# Designing a nanobody against the ferric uptake regulation protein

The target was a bacterial ferric uptake regulation protein: MKSSAELLKEHQLKVTPQRLKIIKMLEEYGHLNVDELYNEMLKEFPSVSLATIYKNINQMIDSGIIQEVKLPQTKSVYELIKEPHLHMICNICLNVEDIIIGTDKIIEEAEKLSGYKIEDSFMTLRGICPSCQNQS

The starting binder was a nanobody (VHH): QVQLVETGGGLVQAGGSLRLSCAASGNDSDIYLMGWFRQAPGKQRELVAAIGSSMRTYYADSVKGRFTISRDNTKGSVYLQMNSLKPEDTAVYYCAADDEDNDDDDFGYWGRGTQVTVSS

Predicted starting complex, target first:
């Protein structure tokens, strides 16, 4: 597995303590919104500003290290770019889970039906998680 | 070298609206991130909203749902539509910009600011 420093260098980003910490937090927690990232960053970098967090997030998204997961009616969360997966969002508790499932056949059928050459995809399913189903 | 000029500030009653504009001039082809900050008397400057060249936006919690940031990349301009204004929104609003090469923790370019006053 590549170190966080090697990942940053591969994506042509300067290795900084803040960027290393952001990668570590996303590795540890999976999905975090900007305020959660900021609060974690303050623990190690007490002088860091929210503006700095937005700047790093935007640069790391544009470089392809992280991506934004838009959620209904709440703040986006961010995650490290990884193998193709789906995001499962519970409509009750709003938890986000990743499911690794092959999407090649869905993409092939979409190209066949639309005539598009599909260059990227982002798939989210919404429903009710097992915990919330059992709260009845 | 980039110069930022804010317009659109003024006095408005609570519940009202204002639209701030910021025009970038000079060598602005590399501007990557633009945003609005505000500073009330006796307080630290805080980020209000930011927008990247890809149109990804960020908002402070205190303004989300009320303020909308937008950007015209062809004009090098950024706008802040401020609706449902409250007295606590009273501050000097600064336009700020940053380019792709700036790795510092702060924005590299700042305007002189425009006063927004919201009366009750």
């Amino acid at each position: 597995m590549k170190s966080s420093a090697e990942l940053l260098k591969e994506h042509q980003l300067k290795v900084t303590p803040q960027r290393l910490k952001i990668i570590k937090m996303l590795e540890e927690y999976g999905h975090l919104n900007v305020d959660e990232l900021y609060n974690e960053m303050l623990k190690e970098f007490p002088s860091v500003s929210l503006a700095t967090i937005y700047k790093n997030i935007n640069q790391m998204i544009d470089s392809g290290i992280i991506q934004e997961v838009k959620l209904p009616q709440t703040k986006s969360v961010y995650e490290l770019i990884k193998e193709p997966h789906l995001h499962m969002i519970c409509n009750i508790c709003l938890n986000v889970e990743d499911i690794i499932i092959g999407t090649d056949k869905i993409i092939e059928e979409a190209e066949k039906l639309s005539g598009y050459k599909i260059e990227d995809s982002f798939m989210t399913l919404r429903g009710i998680c097992p915990s919330c189903q059992n709260q009845s | 070298q980039v110069q930022l000029v804010e317009t659109g500030g003024g006095l408005v009653q609570a519940g009202g609206s204002l639209r701030l504009s910021c025009a970038a001039s000079g060598n602005d082809s590399d501007i990557y991130l633009m945003g609005w900050f505000r500073q009330a008397p006796g307080k630290q400057r805080e980020l209000v909203a930011a927008i990247g060249s890809s149109m990804r936006t960020y908002y402070a919690d205190s303004v989300k749902g009320r303020f909308t940031i937008s950007r015209d990349n062809t004009k090098g301009s950024v706008y802040l539509q401020m609706n449902s204004l409250k007295p606590e929104d009273t501050a000097v609003y600064y336009c700020a910009a940053d380019d792709e090469d700036n790795d510092d923790d702060d924005f590299g370019y700042w305007g002189r600011g425009t006063q927004v006053t919201v009366s009750s």

Numbering runs sequentially along each chain rather than following an antibody scheme. The site centred on the target's helical stretch from L50 to D62, flanked by K14, Q18 and the loop from F45 to S49. At the start, the binder's CDR1 and CDR2 lay against this stretch, while its acidic CDR3 reached the target's K55 and R19. All structures and effects on binding described here were computed, and none was measured.

## Round 1: R56W, Y58W and D106S

In CDR2, R56 formed salt bridges with the target's D62 and E68, and Y58 packed against its Y54 and N58. D106 in CDR3 only grazed the target's K55. With all three mutated, predicted binding was reduced. The variant had no reliable pose, though losing the arginine's charge beside two acids was a plausible cause.

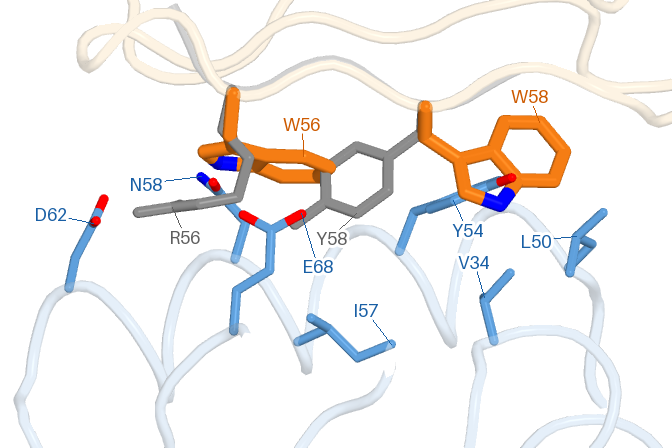
R56W and Y58W are overlaid on the parent pose near target Y54, N58, D62 and E68, with old side chains gray, new ones orange and target residues blue. Here and below, any dashes link polar atoms that lie close in one sampled model; a bond that most other predictions lack is treated as absent in the text.

## Round 2: G52S

G52, in CDR2, made only marginal contact with the target's N58. Serine here greatly improved predicted binding, and the variant became the parent sequence. The backbones of S52 and neighbouring I51 now hydrogen-bonded to the target's Y54, while CDR1 contacts rearranged. Because these were main-chain bonds, serine may have helped by steadying the loop, being less flexible than glycine.

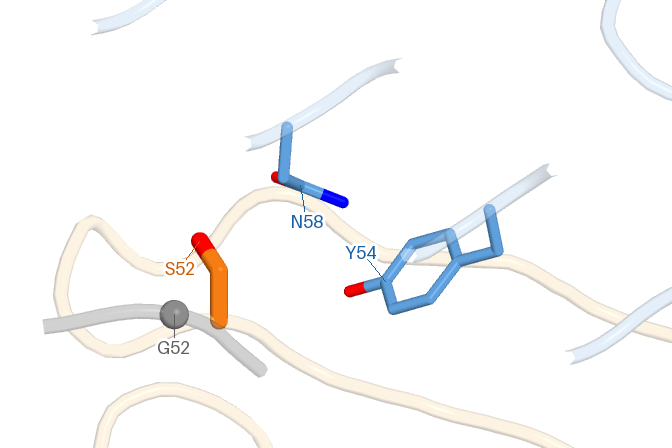
G52S is shown with target Y54 and N58.

## Round 3: A50R and R56L

Both positions lay in CDR2, where A50 packed on the target's Y54 and R56 engaged its N58, I61, D62 and E68. Predicted binding fell sharply, and no dependable pose emerged. Arginine may have been too large for the alanine's place, and leucine could not form R56's salt bridges.

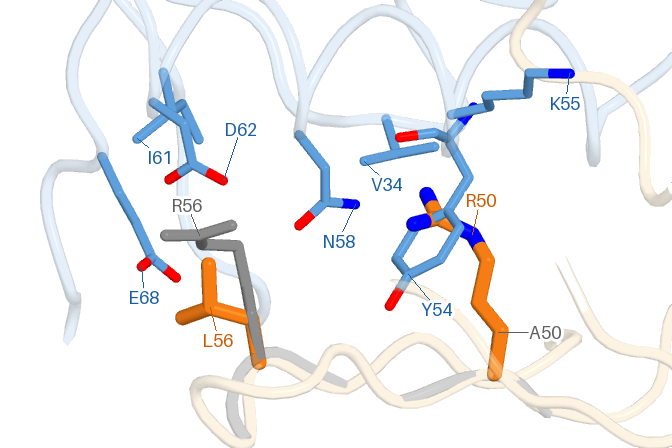
R56L and A50R are overlaid on the parent pose near target Y54, N58, D62 and E68.

## Round 4: S54R and D104G

S54 in CDR2 had no stable contact, and D104 in CDR3 bonded to the target's K55 through its backbone. The pair improved predicted binding and was carried forward. R54 formed a salt bridge with the target's D62, while G104 kept the backbone bond. The new charge pair offered a likely explanation, although the two mutations were not separated.

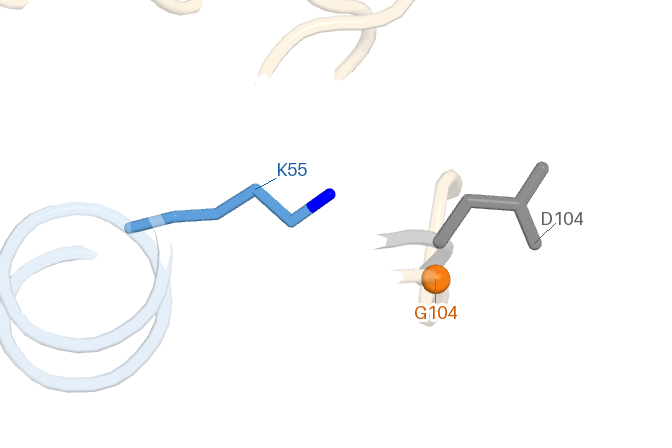
D104G is shown with target K55.

## Round 5: S52A, D98Y and E100D

The backbone of S52 bonded to the target's Y54. In CDR3, D98 formed a salt bridge with the target's K55, and the backbone of E100 bonded to its Q59. Mutating them brought a large reduction in predicted binding and left the pose uncertain. Removing K55's acidic partner, or the serine gained in round 2, could have been responsible.

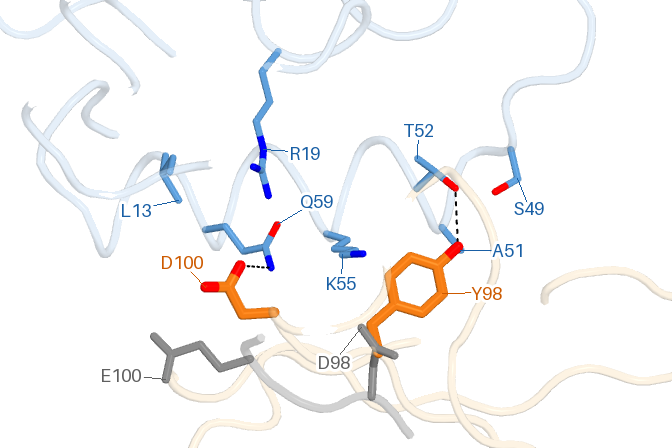
D98Y and E100D are shown with target residues including R19, K55 and Q59.

## Round 6: A50P, I51N and D106N

A50 and I51 both contacted the target's Y54, and D106 now hydrogen-bonded to its S49, T52 and K55. Predicted binding was much reduced, with no trustworthy pose. A proline and the loss of a hydrophobic side chain may together have distorted the strand entering CDR2.

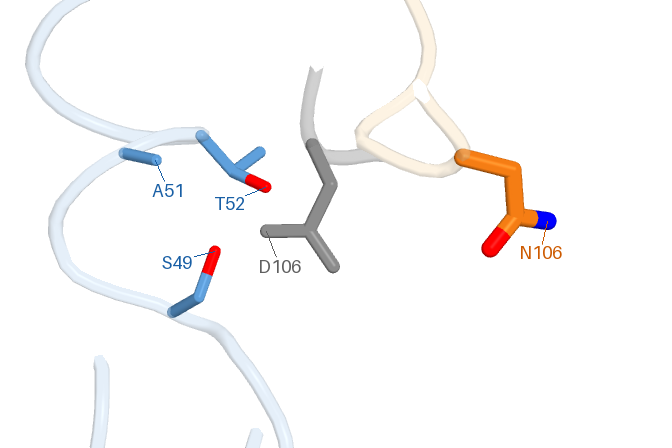
D106N is overlaid on the parent pose near target S49, A51 and T52.

## Round 7: D103T, D106R and F107S

Within CDR3, D103 paired with the target's K14 and R19, D106 made the bonds just described, and F107 packed on the target's A51 and Y54. This combination also cut predicted binding heavily and could not be placed reliably. Removing two acids and adding an arginine probably suited this basic region poorly, and serine offered little hydrophobic surface.

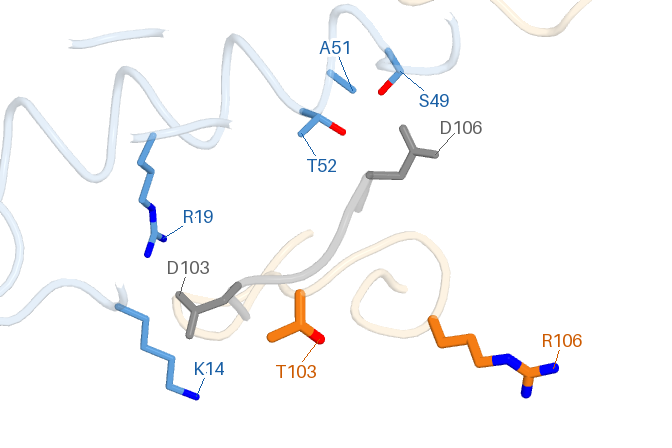
D103T and D106R are overlaid on the parent pose near target K14, R19, S49 and T52.

## Round 8: N102H

N102, in CDR3, used its backbone to bond with the target's K55 and Q59. Histidine left predicted binding essentially unchanged, so the parent sequence stayed. H102 hydrogen-bonded to K55, while the binder's R56 lost its salt bridge to E68, suggesting that this bridge was dispensable.

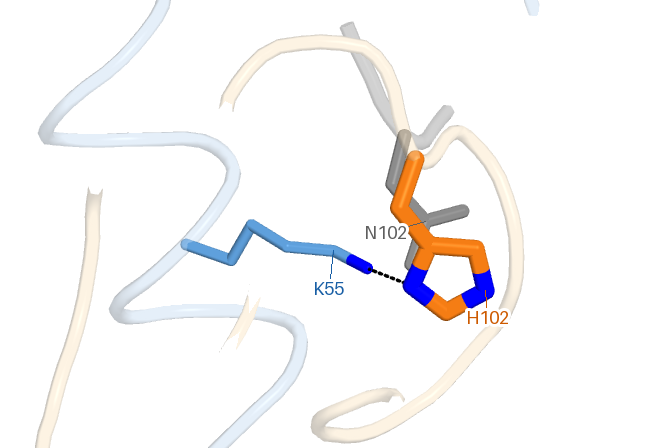
N102H is shown with target K55.

## Round 9: Y58L, D98Y and G104L

The binder's Y58 packed against the target's V34, L50 and Y54 and hydrogen-bonded to its D35, while D98 and G104 both engaged its K55. Predicted binding dropped steeply, and the modelling settled on no clear pose. Lost aromatic packing, a broken salt bridge or crowding at the glycine could each have contributed.

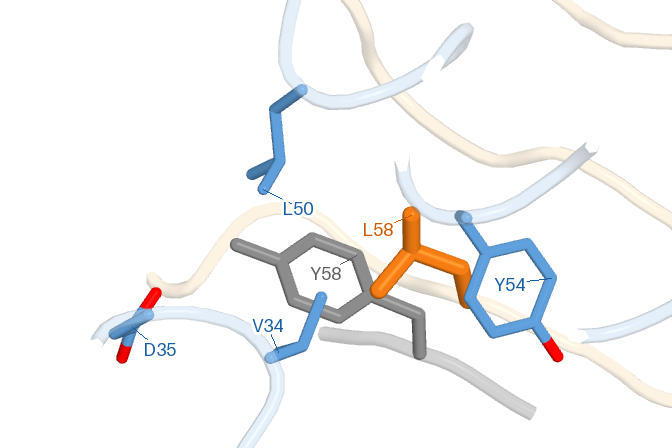
Y58L is shown with target V34, D35, L50 and Y54.

## Round 10: D30N and R54G

D30 in CDR1 had no lasting contact, whereas R54 paired with the target's D62. These mutations reduced predicted binding. Neither new residue held a contact, and the binder's Y32 and E100 lost their bonds to the target's Q59. Since position 30 was off the interface, losing the arginine was the likelier cause.

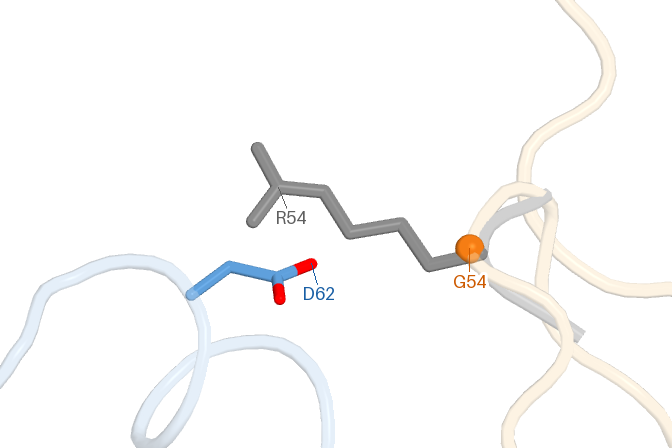
R54G is shown with target D62.

## Round 11: D105Y, D106T and F107L

In this stretch of CDR3, D105 only brushed the target's Q18, T52 and K55, D106 bonded to its S49, T52 and K55, and F107 rested on its A51 and Y54. Predicted binding improved, giving a new parent sequence. Y105 packed on the target's Q18, F45, S47 and V48, and its backbone bonded to S49 and T52. T106 made little contact, L107 stayed on A51, and the binder's I51 and S52 lost their bonds to Y54. The gain may have come from reseating CDR3 against the target's loop, but it could not be assigned to one mutation.

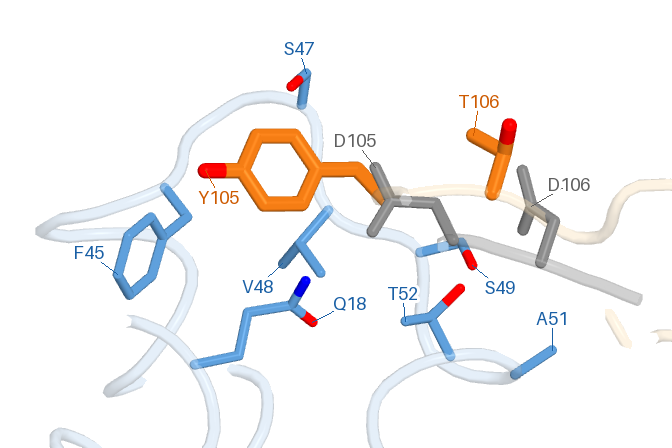
D105Y and D106T are shown with target Q18, F45, S47, V48, S49 and T52.

## Round 12: N102M, G104A and Y105R

The backbones of N102 and G104 bonded to the target's K55 and Q18 respectively, and Y105 lay along its loop. A large loss of predicted binding followed, with no credible pose. Arginine may have been repelled by nearby basic residues, or alanine may have disfavoured a turn that glycine allowed.

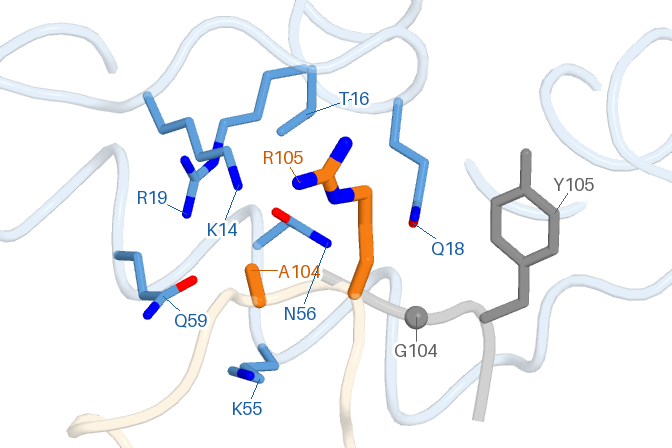
Y105R and G104A are overlaid on the parent pose near target K14, Q18, R19 and K55.

## Round 13: D28I, E100D and Y105D

D28 in CDR1 had no persistent contact, E100 bonded through its backbone to the target's Q59, and Y105 covered the loop around its V48. Predicted binding hardly moved, and the parent sequence was retained. I28 stayed off the interface and D100 kept the Q59 bond. D105 lost the F45 packing but hydrogen-bonded to Q18 and preserved the backbone bonds to S49 and T52. Main-chain placement therefore seemed to matter more here than the aromatic ring.

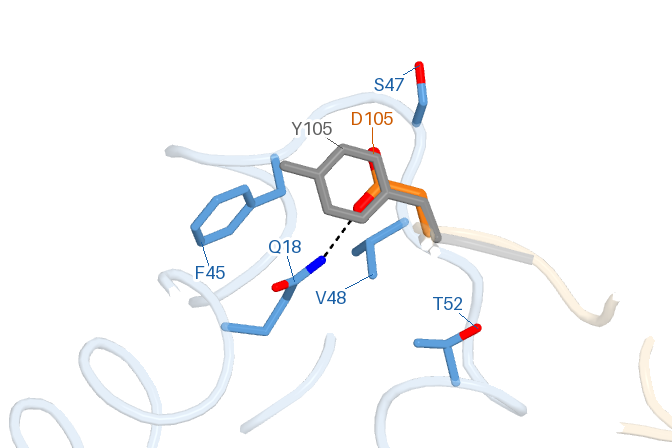
Y105D is shown with target Q18, F45, S47, V48 and T52.

## Round 14: L33S, S52V and D103S

L33 in CDR1 packed on the target's A51, Y54 and K55, S52 sat against its N58, and D103 paired with its K14. Predicted binding was greatly reduced, and the pose became unreliable. Lost packing, a lost salt bridge and added bulk at position 52 were all possible causes.

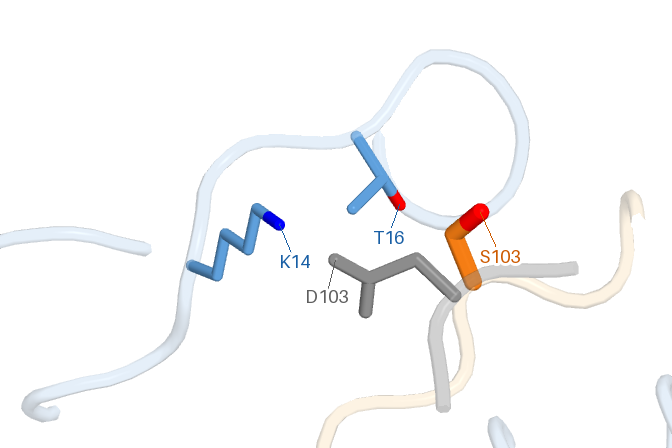
D103S is shown with target K14 and T16.

## Round 15: M55G

The binder's M55, in CDR2, had no consistent contact with the target. Glycine made no appreciable difference to predicted binding and was not adopted. It made no steady contact either, which probably explained the tolerance.

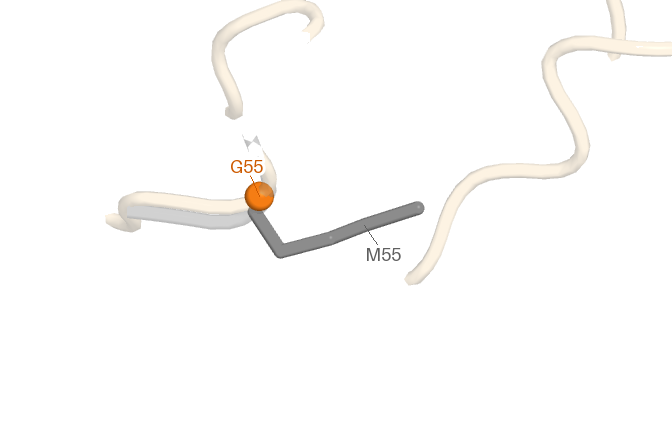
M55G is shown with no target residue close enough to draw.

## What the target wants from a binder

The best design came from round 11 and carried G52S, S54R, D104G, D105Y, D106T and F107L. Its modelled interface was confident, and its predicted binding was much improved over the start.

Its sequence was: QVQLVETGGGLVQAGGSLRLSCAASGNDSDIYLMGWFRQAPGKQRELVAAISSRMRTYYADSVKGRFTISRDNTKGSVYLQMNSLKPEDTAVYYCAADDEDNDGYTLGYWGRGTQVTVSS

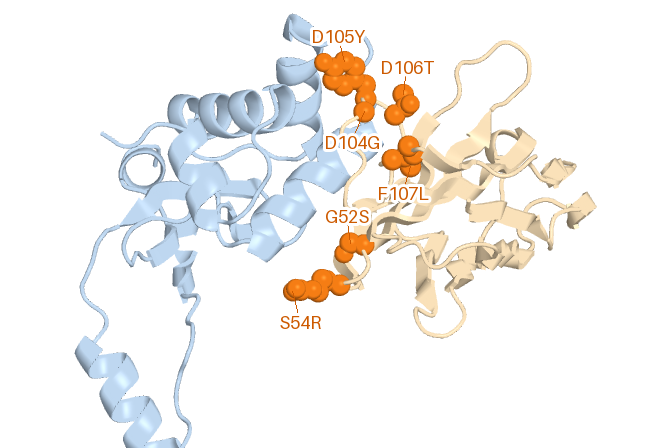
The final complex is shown with the target pale blue, the binder pale orange and the mutated side chains as orange spheres.

The predictions favoured hydrophobic or aromatic side chains at binder positions 33, 37, 47, 58 and 107, covering the target's V34, L50, A51 and Y54, with Y32 against N58 and Q59. They favoured small residues at binder positions 50, 52 and 104, with serine at 52 the only gain traced to a single mutation. Charges were best matched locally, with the binder's R54 and R56 facing the target's D62, and its D98 and D103 facing K55 and K14. At position 105, either tyrosine or aspartate served, with the backbone bonded to the target's S49 and T52.

The predictions argued against removing those charge partners, putting bulky residues at the small positions, or adding arginine to CDR3 near the basic patch. These cautions rested on combined mutations, so the blame on any one residue remained an inference.